Target, an adenylate kinase family enzyme from Bacillaceae: MNRIMVMGASAGAGKSTFAKKLGEILDYEVYHLDALFWKPGWIEASLDEFRTSQEKIALTSRWIIEGNYSNSHDIRVAQADTIIYIHAPRLLCLYRVLKRWITHIGKTRSDMGKGCNEKMEWSFLTFIWTTYYPRKEKMKKRFEEIQQTSPEKKIILLQNKSEIANFLHELQTNHTNL

Starting design, a 73-residue minibinder: QQYNFSDLSPETMRKYFLALYEFMAEYFGDDDDDVDEDFKITEEDLEKLREIFRKYGMTEEEFEAFLEAFGLN

Predicted starting complex, target first:
């Protein structure tokens, strides 16, 4: 495994935590797509900037790129040898997002221009909830297509915390060729 | 026929987020546990949720609108 995409079921699935642990074990650079998309001051990168940044990274020999961002998926898939999908149940994803908001408000200062950091939106929660299964089905079909057109690429589905832990443990204790 | 959450004040929305978090925190407790794929919210769970929302000041109309928005009715 040299060029690794880390994807997940939804916001709150645990993709970023997994990608960081994987990068520590493999000693690979980890690129978070959110960090490429959001410039300082919460300014969105243009689509061209976002895709160009990924093209440059994807042509290197060893990387981990974490995130879903479908409008640049083709760039990552073209160069990836491995795709790892982190599953989490819909309700758990929602819980983790909500927990982060509640606990982050308690630590986020109100001096960030009051009203900027208080926006919890029902629209985001209902978006996660209502789009979860349609998006899961689309991803399943996309992985099937990749396997048909590029059978040499590995697609690894990690369904729960036990499978994640076993995968990382085996990788850490088994230093065979990657 | 659906109640529109966009009409709620920011303070009211925050109260309902706290109520929802209280319910889910009690339900999950430890977010490191494995969760069954076939999880279903029971009628007993919905009644507990109703009581928590009522404690936070949600009306029955608002609770019904919440259930509709999340497909829990």
């Amino acid at each position: 495994m040299n060029r690794i995409m880390v994807m997940g079921a939804s916001a709150g699935a645990g993709k970023s935590t997994f990608a960081k642990k994987l990068g520590e074990i493999l000693d690979y650079e980890v690129y978070h797509l959110d960090a490429l998309f959001w410039k300082p001051g919460w300014i969105e990168a243009s689509l061209d900037e976002f895709r160009t940044s990924q093209e440059k990274i994807a042509l290197t020999s060893r990387w981990i790129i974490e995130g879903n961002y479908s409008n640049s998926h083709d760039i990552r898939v073209a160069q990836a040898d491995t795709i790892i999908y982190i599953h989490a149940p819909r309700l758990l994803c929602l819980y983790r997002v909500l927990k982060r908001w509640i606990t982050h408000i308690g630590k986020t200062r109100s001096d960030m221009g009051k009203g900027c950091n208080e926006k919890m939106e029902w629209s985001f929660l209902t978006f996660i909830w209502t789009t979860y299964y349609p998006r899961k089905e689309k991803m399943k079909k996309r992985f099937e297509e990749i396997q048909q057109t590029s059978p040499e690429k590995k697609i690894i589905l990690l369904q729960n915390k036990s499978e994640i832990a076993n995968f990382l443990h085996e990788l850490q204790t088994n230093h065979t060729n990657l | 026929q659906q109640y529109n959450f966009s009409d709620l004040s920011p303070e009211t929305m925050r109260k309902y987020f706290l109520a929802l978090y209280e319910f889910m925190a009690e339900y999950f407790g430890d977010d490191d546990d494995d969760v069954d794929e076939d999880f279903k919210i029971t009628e007993e769970d919905l009644e507990k949720l109703r009581e928590i929302f009522r404690k936070y000041g949600m009306t029955e109309e608002e609770f019904e609108a919440f259930l509709e928005a999340f497909g829990l009715n």

The site is a largely helical, hydrophobic surface of the target, running from L91 to I102 and from E121 to W129, with polar residues such as R96, K161 and S162 at its edge. The binder meets it with helix 1, helix 3 and its loops. Residues numbered up to 73 belong to the binder, and all higher numbers cited belong to the target. All structures and effects are computed, with each prediction assessed at the interface, and none is measured. Each candidate is built on and compared with the reference, the best design so far.

The Y21K mutation is predicted to diminish binding sharply. In the reference, Y21 of helix 1 lies against the target's Y95, L98, K99 and I102, whereas the candidate cannot be placed reliably. Lysine probably suits this spot poorly because it removes a broad ring and brings a positive charge near K99.

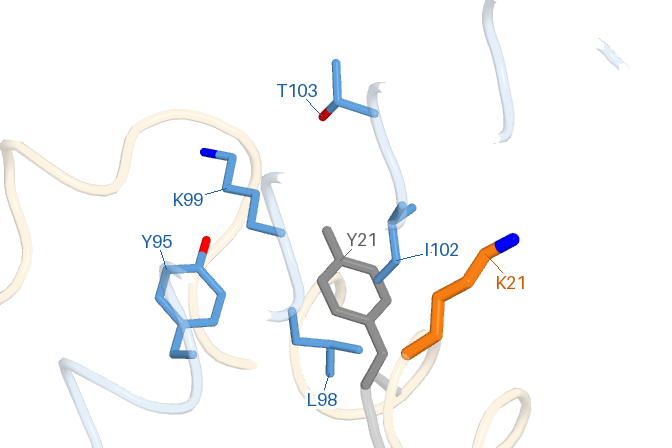
Y21K beside the target's Y95, L98, K99 and I102, with the old side chain gray, the new one orange and target residues blue. These views use one predicted model apiece and draw its polar contacts as dashes; some don't hold up in repeat predictions, and the text doesn't count them.

Combining F17K with D34E leaves predicted binding about the same. F17 in helix 1 touches the target's L98, W101, E121, W122 and L125; K17 retains L98 and forms salt bridges with E118 and E121, which may offset the lost packing. In the loop, E34 rests against K161 without the hydrogen bonds that D34 makes to K161 and S162.

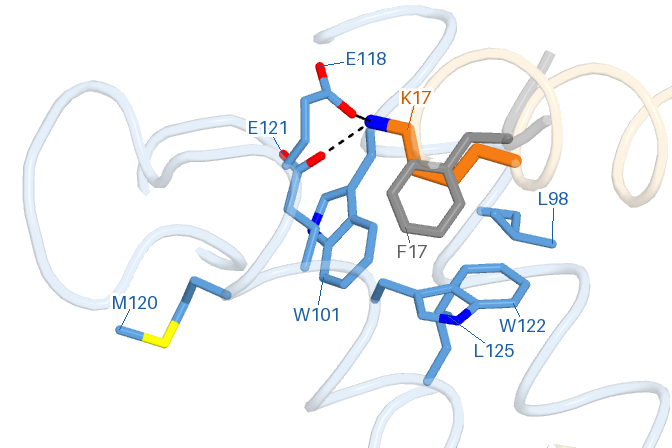
F17K among the target's L98, W101, E118, E121, W122 and L125.

For L8D with D31Q, the predicted effect is neutral. Neither L8 nor D8 contacts the target consistently. Q31 gives up the links from D31 to R96 and K161, but the binder's D33 picks up a salt bridge with R96, suggesting that neighbors in this acidic loop can substitute for one another.

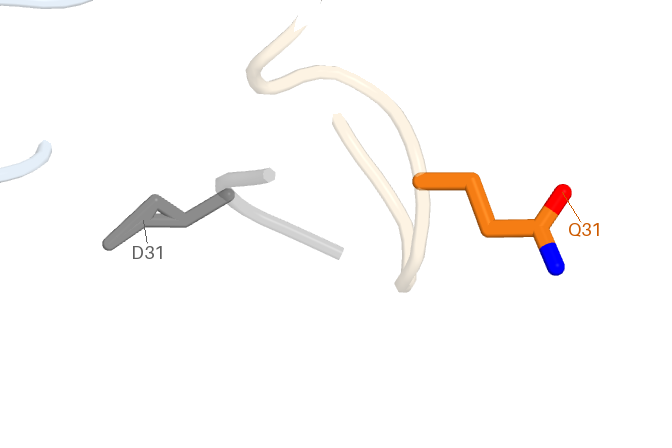
D31Q, with the old binder laid onto the new pose and no target residue near enough to draw.

The candidate carrying Y27F and F70L is a poorer predicted binder. Position 27 has no lasting target contact with either ring. In helix 3, L70 keeps the packing and backbone hydrogen bond that F70 has with W129 but loses T126. The smaller side chain is a plausible cause, although this pair does not isolate it.

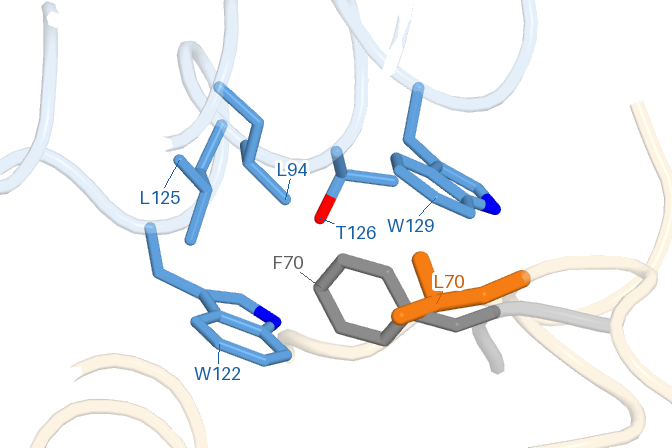
F70L near the target's W122, L125, T126 and W129.

L20Y has a negative predicted effect. L20 in helix 1 sits against the target's L98 and W122, while Y20 reaches L91, L94, Y95 and L98 and hydrogen-bonds to the L91 backbone. The binder shifts, separating F17 from W101 and E121, and L18 from I102. The bulkier ring appears to gain its contacts at the expense of the rest of the helix.

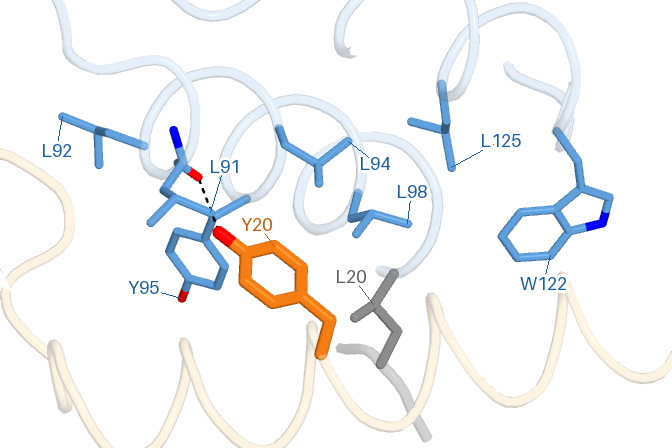
L20Y with the target's L91, L94, Y95, L98 and W122.

Together, R14Y, L20F, V35I and F70M are predicted to diminish binding. F20 moves from L98 and W122 toward L91 and L94, again with losses along helix 1, and M70 holds W129 but not T126. Y14 only grazes M120 and W122, and I35 loosens the contact V35 has with P89 and L92. No single mutation can be assigned the loss.

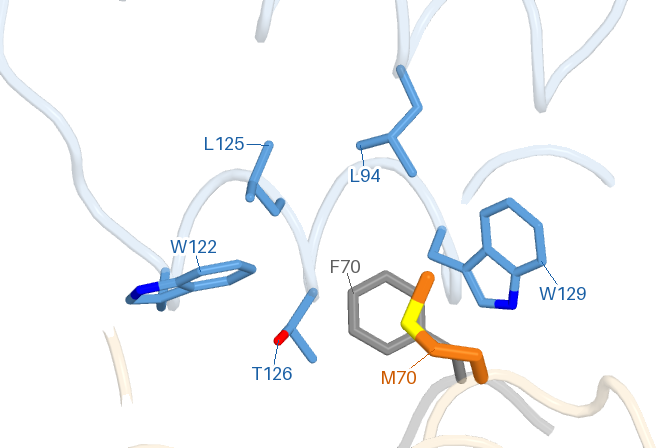
F70M near the target's W122, L125, T126 and W129.

With L20F, A25L, D31E and F66R, the predicted effect is negative. The binding mode is too uncertain for new contacts to be read. Crowding is possible where L20 meets L98 and W122 and where A25 skims Y95, and arginine puts a charge where F66 of helix 3 meets W122. D31E lengthens the side chain that pairs with R96.

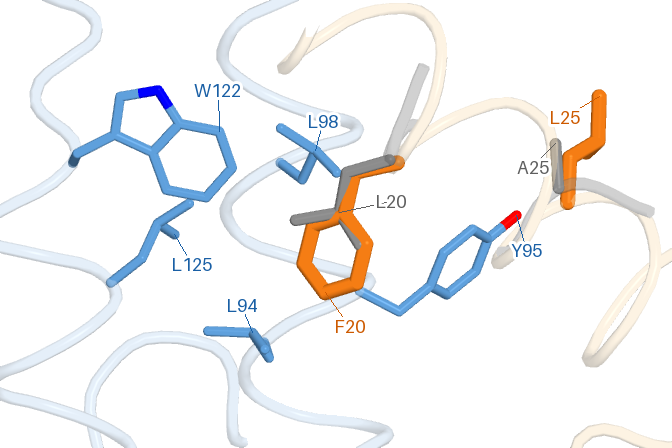
L20F and A25L beside the target's L94, Y95, L98, W122 and L125.

F5M, Y21H, A25P and F70L yield a much poorer predicted binder. It has no dependable placement on the target. The mutations alter the rings that meet W122 (F5), Y95 and L98 (Y21), and W129 (F70), while proline at position 25 may disrupt helix 1. Their contributions cannot be separated.

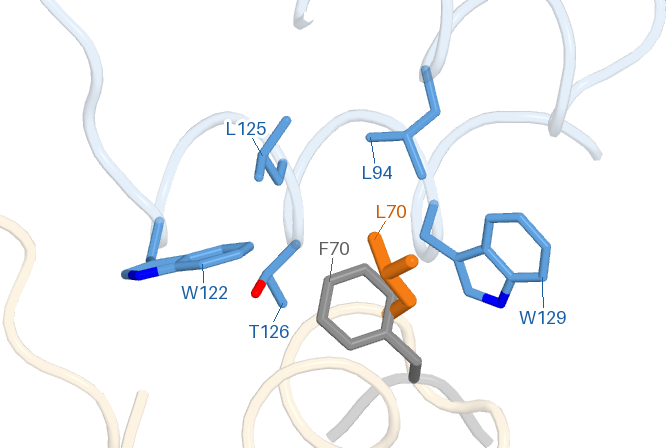
F70L with the target's L94, W122, L125, T126 and W129.

Y21V on its own is predicted to diminish binding. The model again fails to settle on an arrangement. Valine is hydrophobic, but it is short and less suited to a helix, and it probably cannot span Y95 to I102 as tyrosine does. Together with Y21K, this suggests a need for both size and aromatic surface.

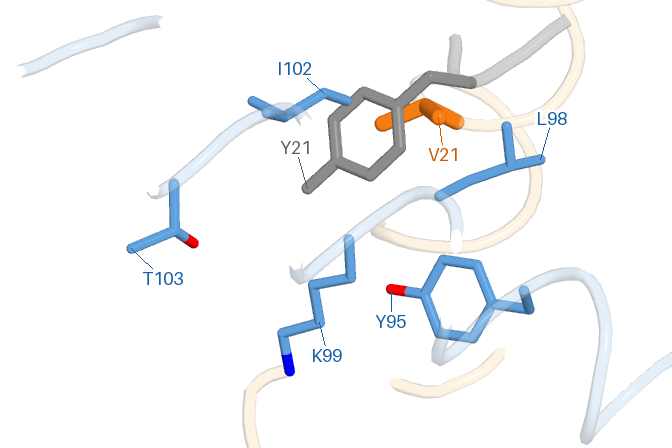
Y21V facing the target's Y95, L98, K99 and I102.

The predicted effect of F66I with F70M is negative. These mutations remove the helix 3 rings that contact the target's W122, T126 and W129, and the resulting complex is poorly defined. Aliphatic side chains may cover the tryptophans less well than flat rings do.

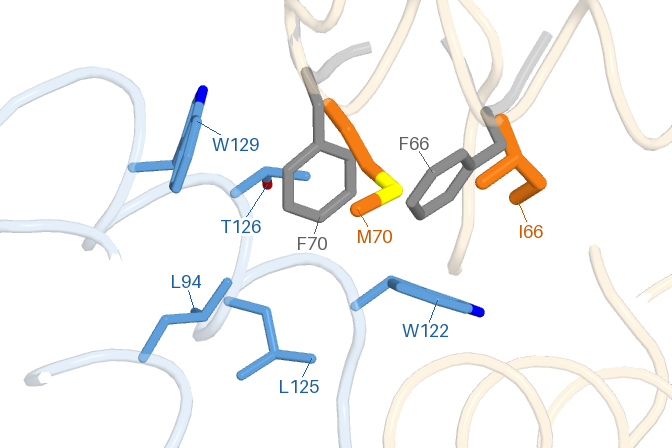
F70M and F66I near the target's W122, T126 and W129, with the variant laid onto the earlier design's pose.

A69H makes little difference to predicted binding. A69 in helix 3 only brushes the target's T130, whereas H69 hydrogen-bonds to T126. However, F70 loses T126 and L18 loses I102, so the new bond may simply replace other contacts.

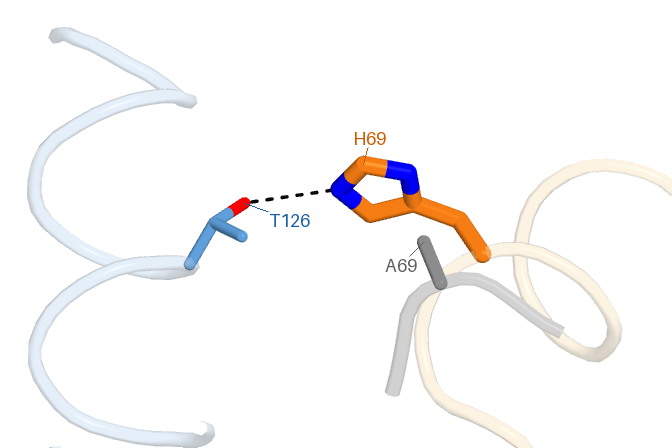
A69H next to the target's T126.

Introduced alone, F17K leaves predicted binding essentially unchanged. The lysine again keeps L98 and exchanges the remaining hydrophobic contacts for salt bridges with E118 and E121. Position 17 seems to lie on a boundary between hydrophobic and acidic target surface, where either chemistry finds partners.

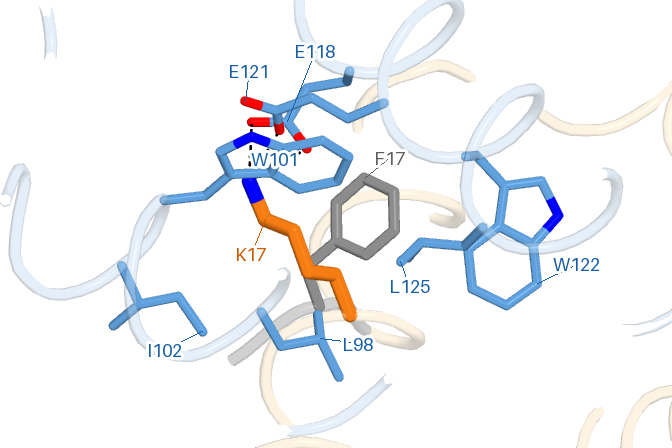
F17K with the target's L98, W101, I102, E118, E121 and W122.

D33E paired with F70L gives a poorer predicted binder. Either acid at position 33 makes only marginal contact with K161. L70 still touches W129 but loses both the backbone hydrogen bond and T126, and F17 parts from W101 and E121. Every candidate so far that replaces F70 falls below the reference, which implicates this ring without isolating it.

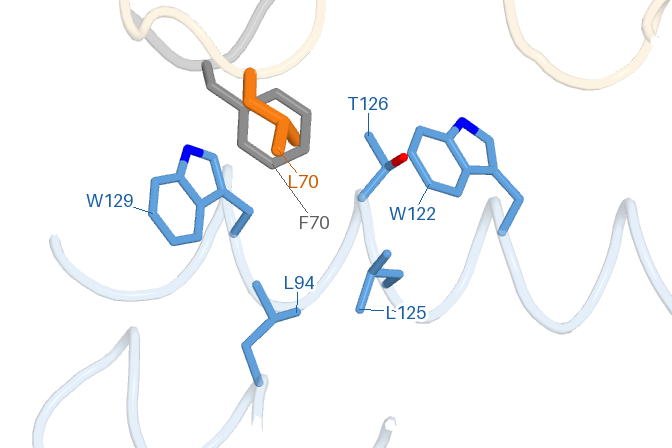
F70L beside the target's W122, L125, T126 and W129.

For Y27H, F28S, D33N and F66Y, the predicted effect is strongly negative. No trustworthy complex emerges. F28S is a likely contributor, since a small polar serine cannot cover the target's L91, L92 and Y95 as the helix 1 phenylalanine does. Y27 and D33 have little target contact to lose, but the hydroxyl added by F66Y near W122 could also matter.

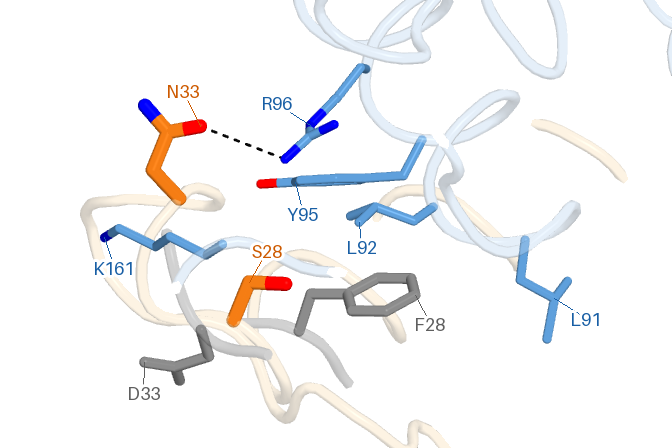
F28S and D33N near the target's L91, L92, Y95, R96 and K161.

M24L with F66W is predicted to boost binding, and this candidate becomes the reference. The partners stay the same: L91, L94 and Y95 for position 24 in helix 1, and W122 for position 66. Leucine may fit with less flexibility than methionine, and tryptophan offers a wider ring, but the contacts alone do not explain the gain.

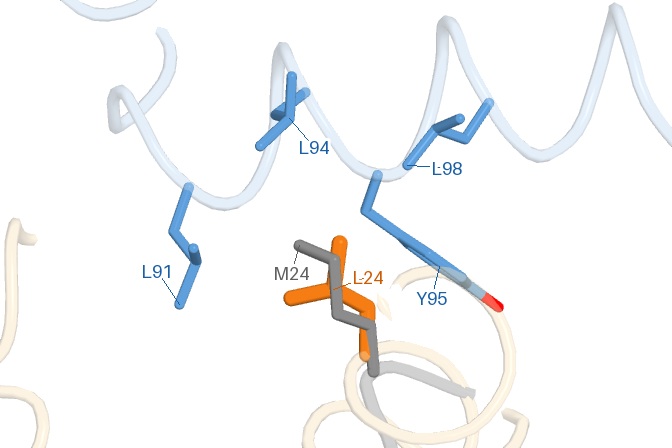
M24L against the target's L91, L94, Y95 and L98.

Adding F17M, D32E, D33A and W66F produces a better predicted binder, which becomes the reference with L24 retained. Flexible M17 keeps the partners of F17 and also reaches E118. Whereas D32 only grazes K161, the longer E32 lies along L92 and Y95 and forms a salt bridge with R96. Position 33 stays clear of the target, and the restored F66 lacks steady contact with W122 in this model. The gain belongs to the set as a whole.

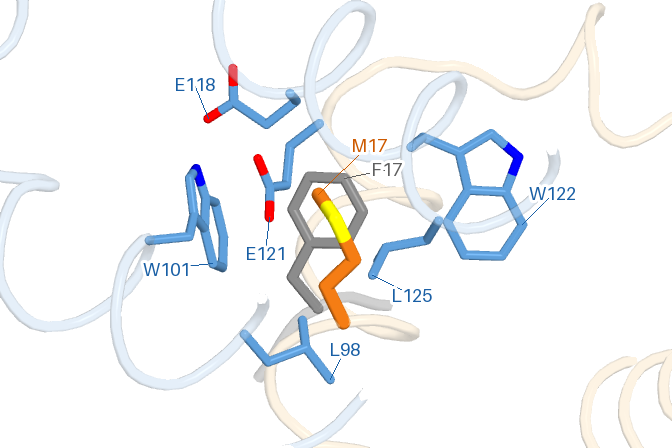
F17M among the target's L98, W101, E118, E121, W122 and L125.

Y16F with L24I is predicted to diminish binding. F16 in helix 1 touches W122 as Y16 does, and I24 meets L94 and Y95 as L24 does, along with L91. Elsewhere some contacts form, while the binder's L8, P10 and M13 lose W122, G115 and E118, respectively. Isoleucine's branching near the backbone may reposition the helix, but the cause is unclear.

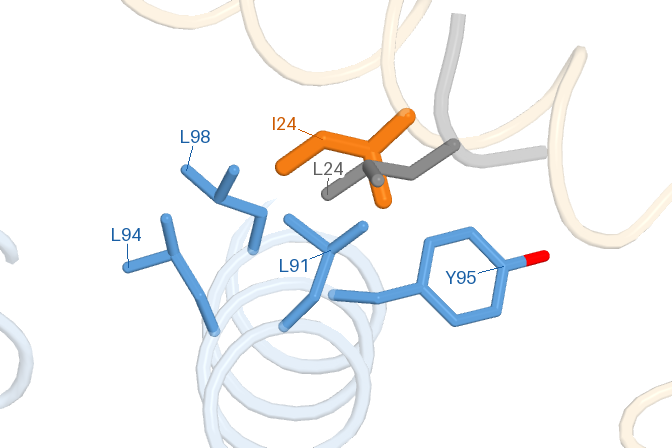
L24I against the target's L91, L94, Y95 and L98.

F5E has a positive predicted effect and is carried forward into the reference. F5, in the binder's N-terminal loop, touches W122, while E5 has no persistent target contact. New interactions appear elsewhere: L18 meets W101, the G29 backbone hydrogen-bonds to Y95, and D36 hydrogen-bonds to N160. Releasing this loop may let the binder seat better, although the link is indirect.

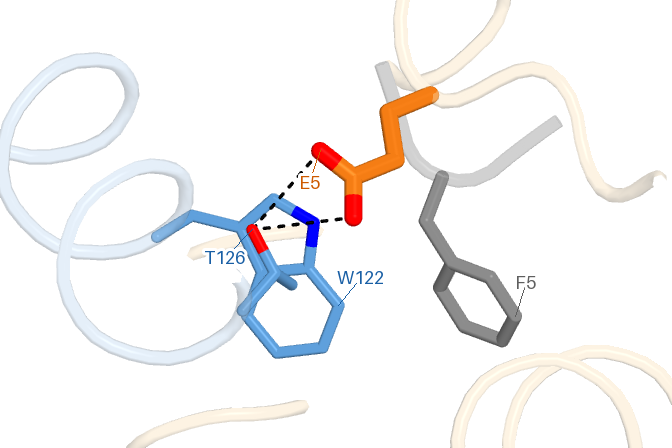
F5E near the target's W122 and T126.

This candidate is the best overall. It carries F5E, F17M, M24L, D32E and D33A, has a confidently modelled interface, and is a much better predicted binder than the starting design.

Final design: QQYNESDLSPETMRKYMLALYEFLAEYFGDDEADVDEDFKITEEDLEKLREIFRKYGMTEEEFEAFLEAFGLN

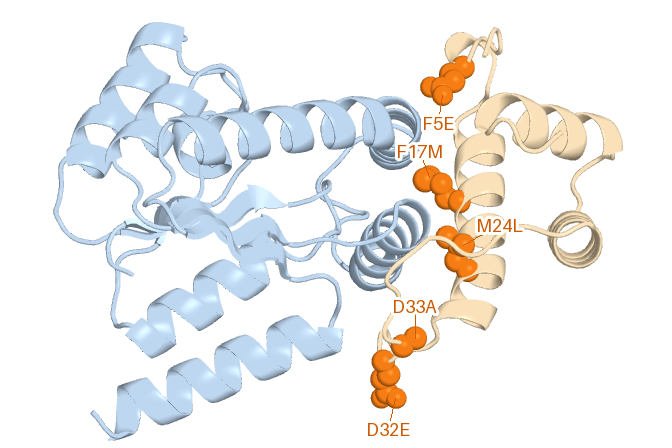
The whole final complex, with the target pale blue, the binder pale orange and side chains that differ from the start as orange spheres.

The predictions favor a binder whose helix 1 presents a continuous hydrophobic face to the target's L91, L94, Y95, L98 and I102. Tyrosine at binder position 21 has the clearest support, since lysine and valine each reduce predicted binding on their own. Leucine is preferred to an aromatic ring at 20. Leucine at 24 and phenylalanine at 28 complete this face, on evidence from combined mutations. Position 17 is more permissive: the best design has methionine, and lysine is tolerated beside the target's E118 and E121.

Around the target's W122 and W129, the predictions favor phenylalanine at 70 and phenylalanine or tryptophan at 66, although neither position is varied alone. At position 5, glutamate is preferred to the original ring. The acidic loop supplies hydrogen bonds at the edge of the site, with D31, D34, D36 and D38 reaching the target's K161, S162, N160 and Y133, and it tolerates some exchange of partners. The changes to avoid are a charged or small side chain at 21, extra bulk at 20 and, less certainly, loss of the rings at 28, 66 and 70. An added hydrogen bond or salt bridge does not by itself ensure better predicted binding when it displaces existing packing.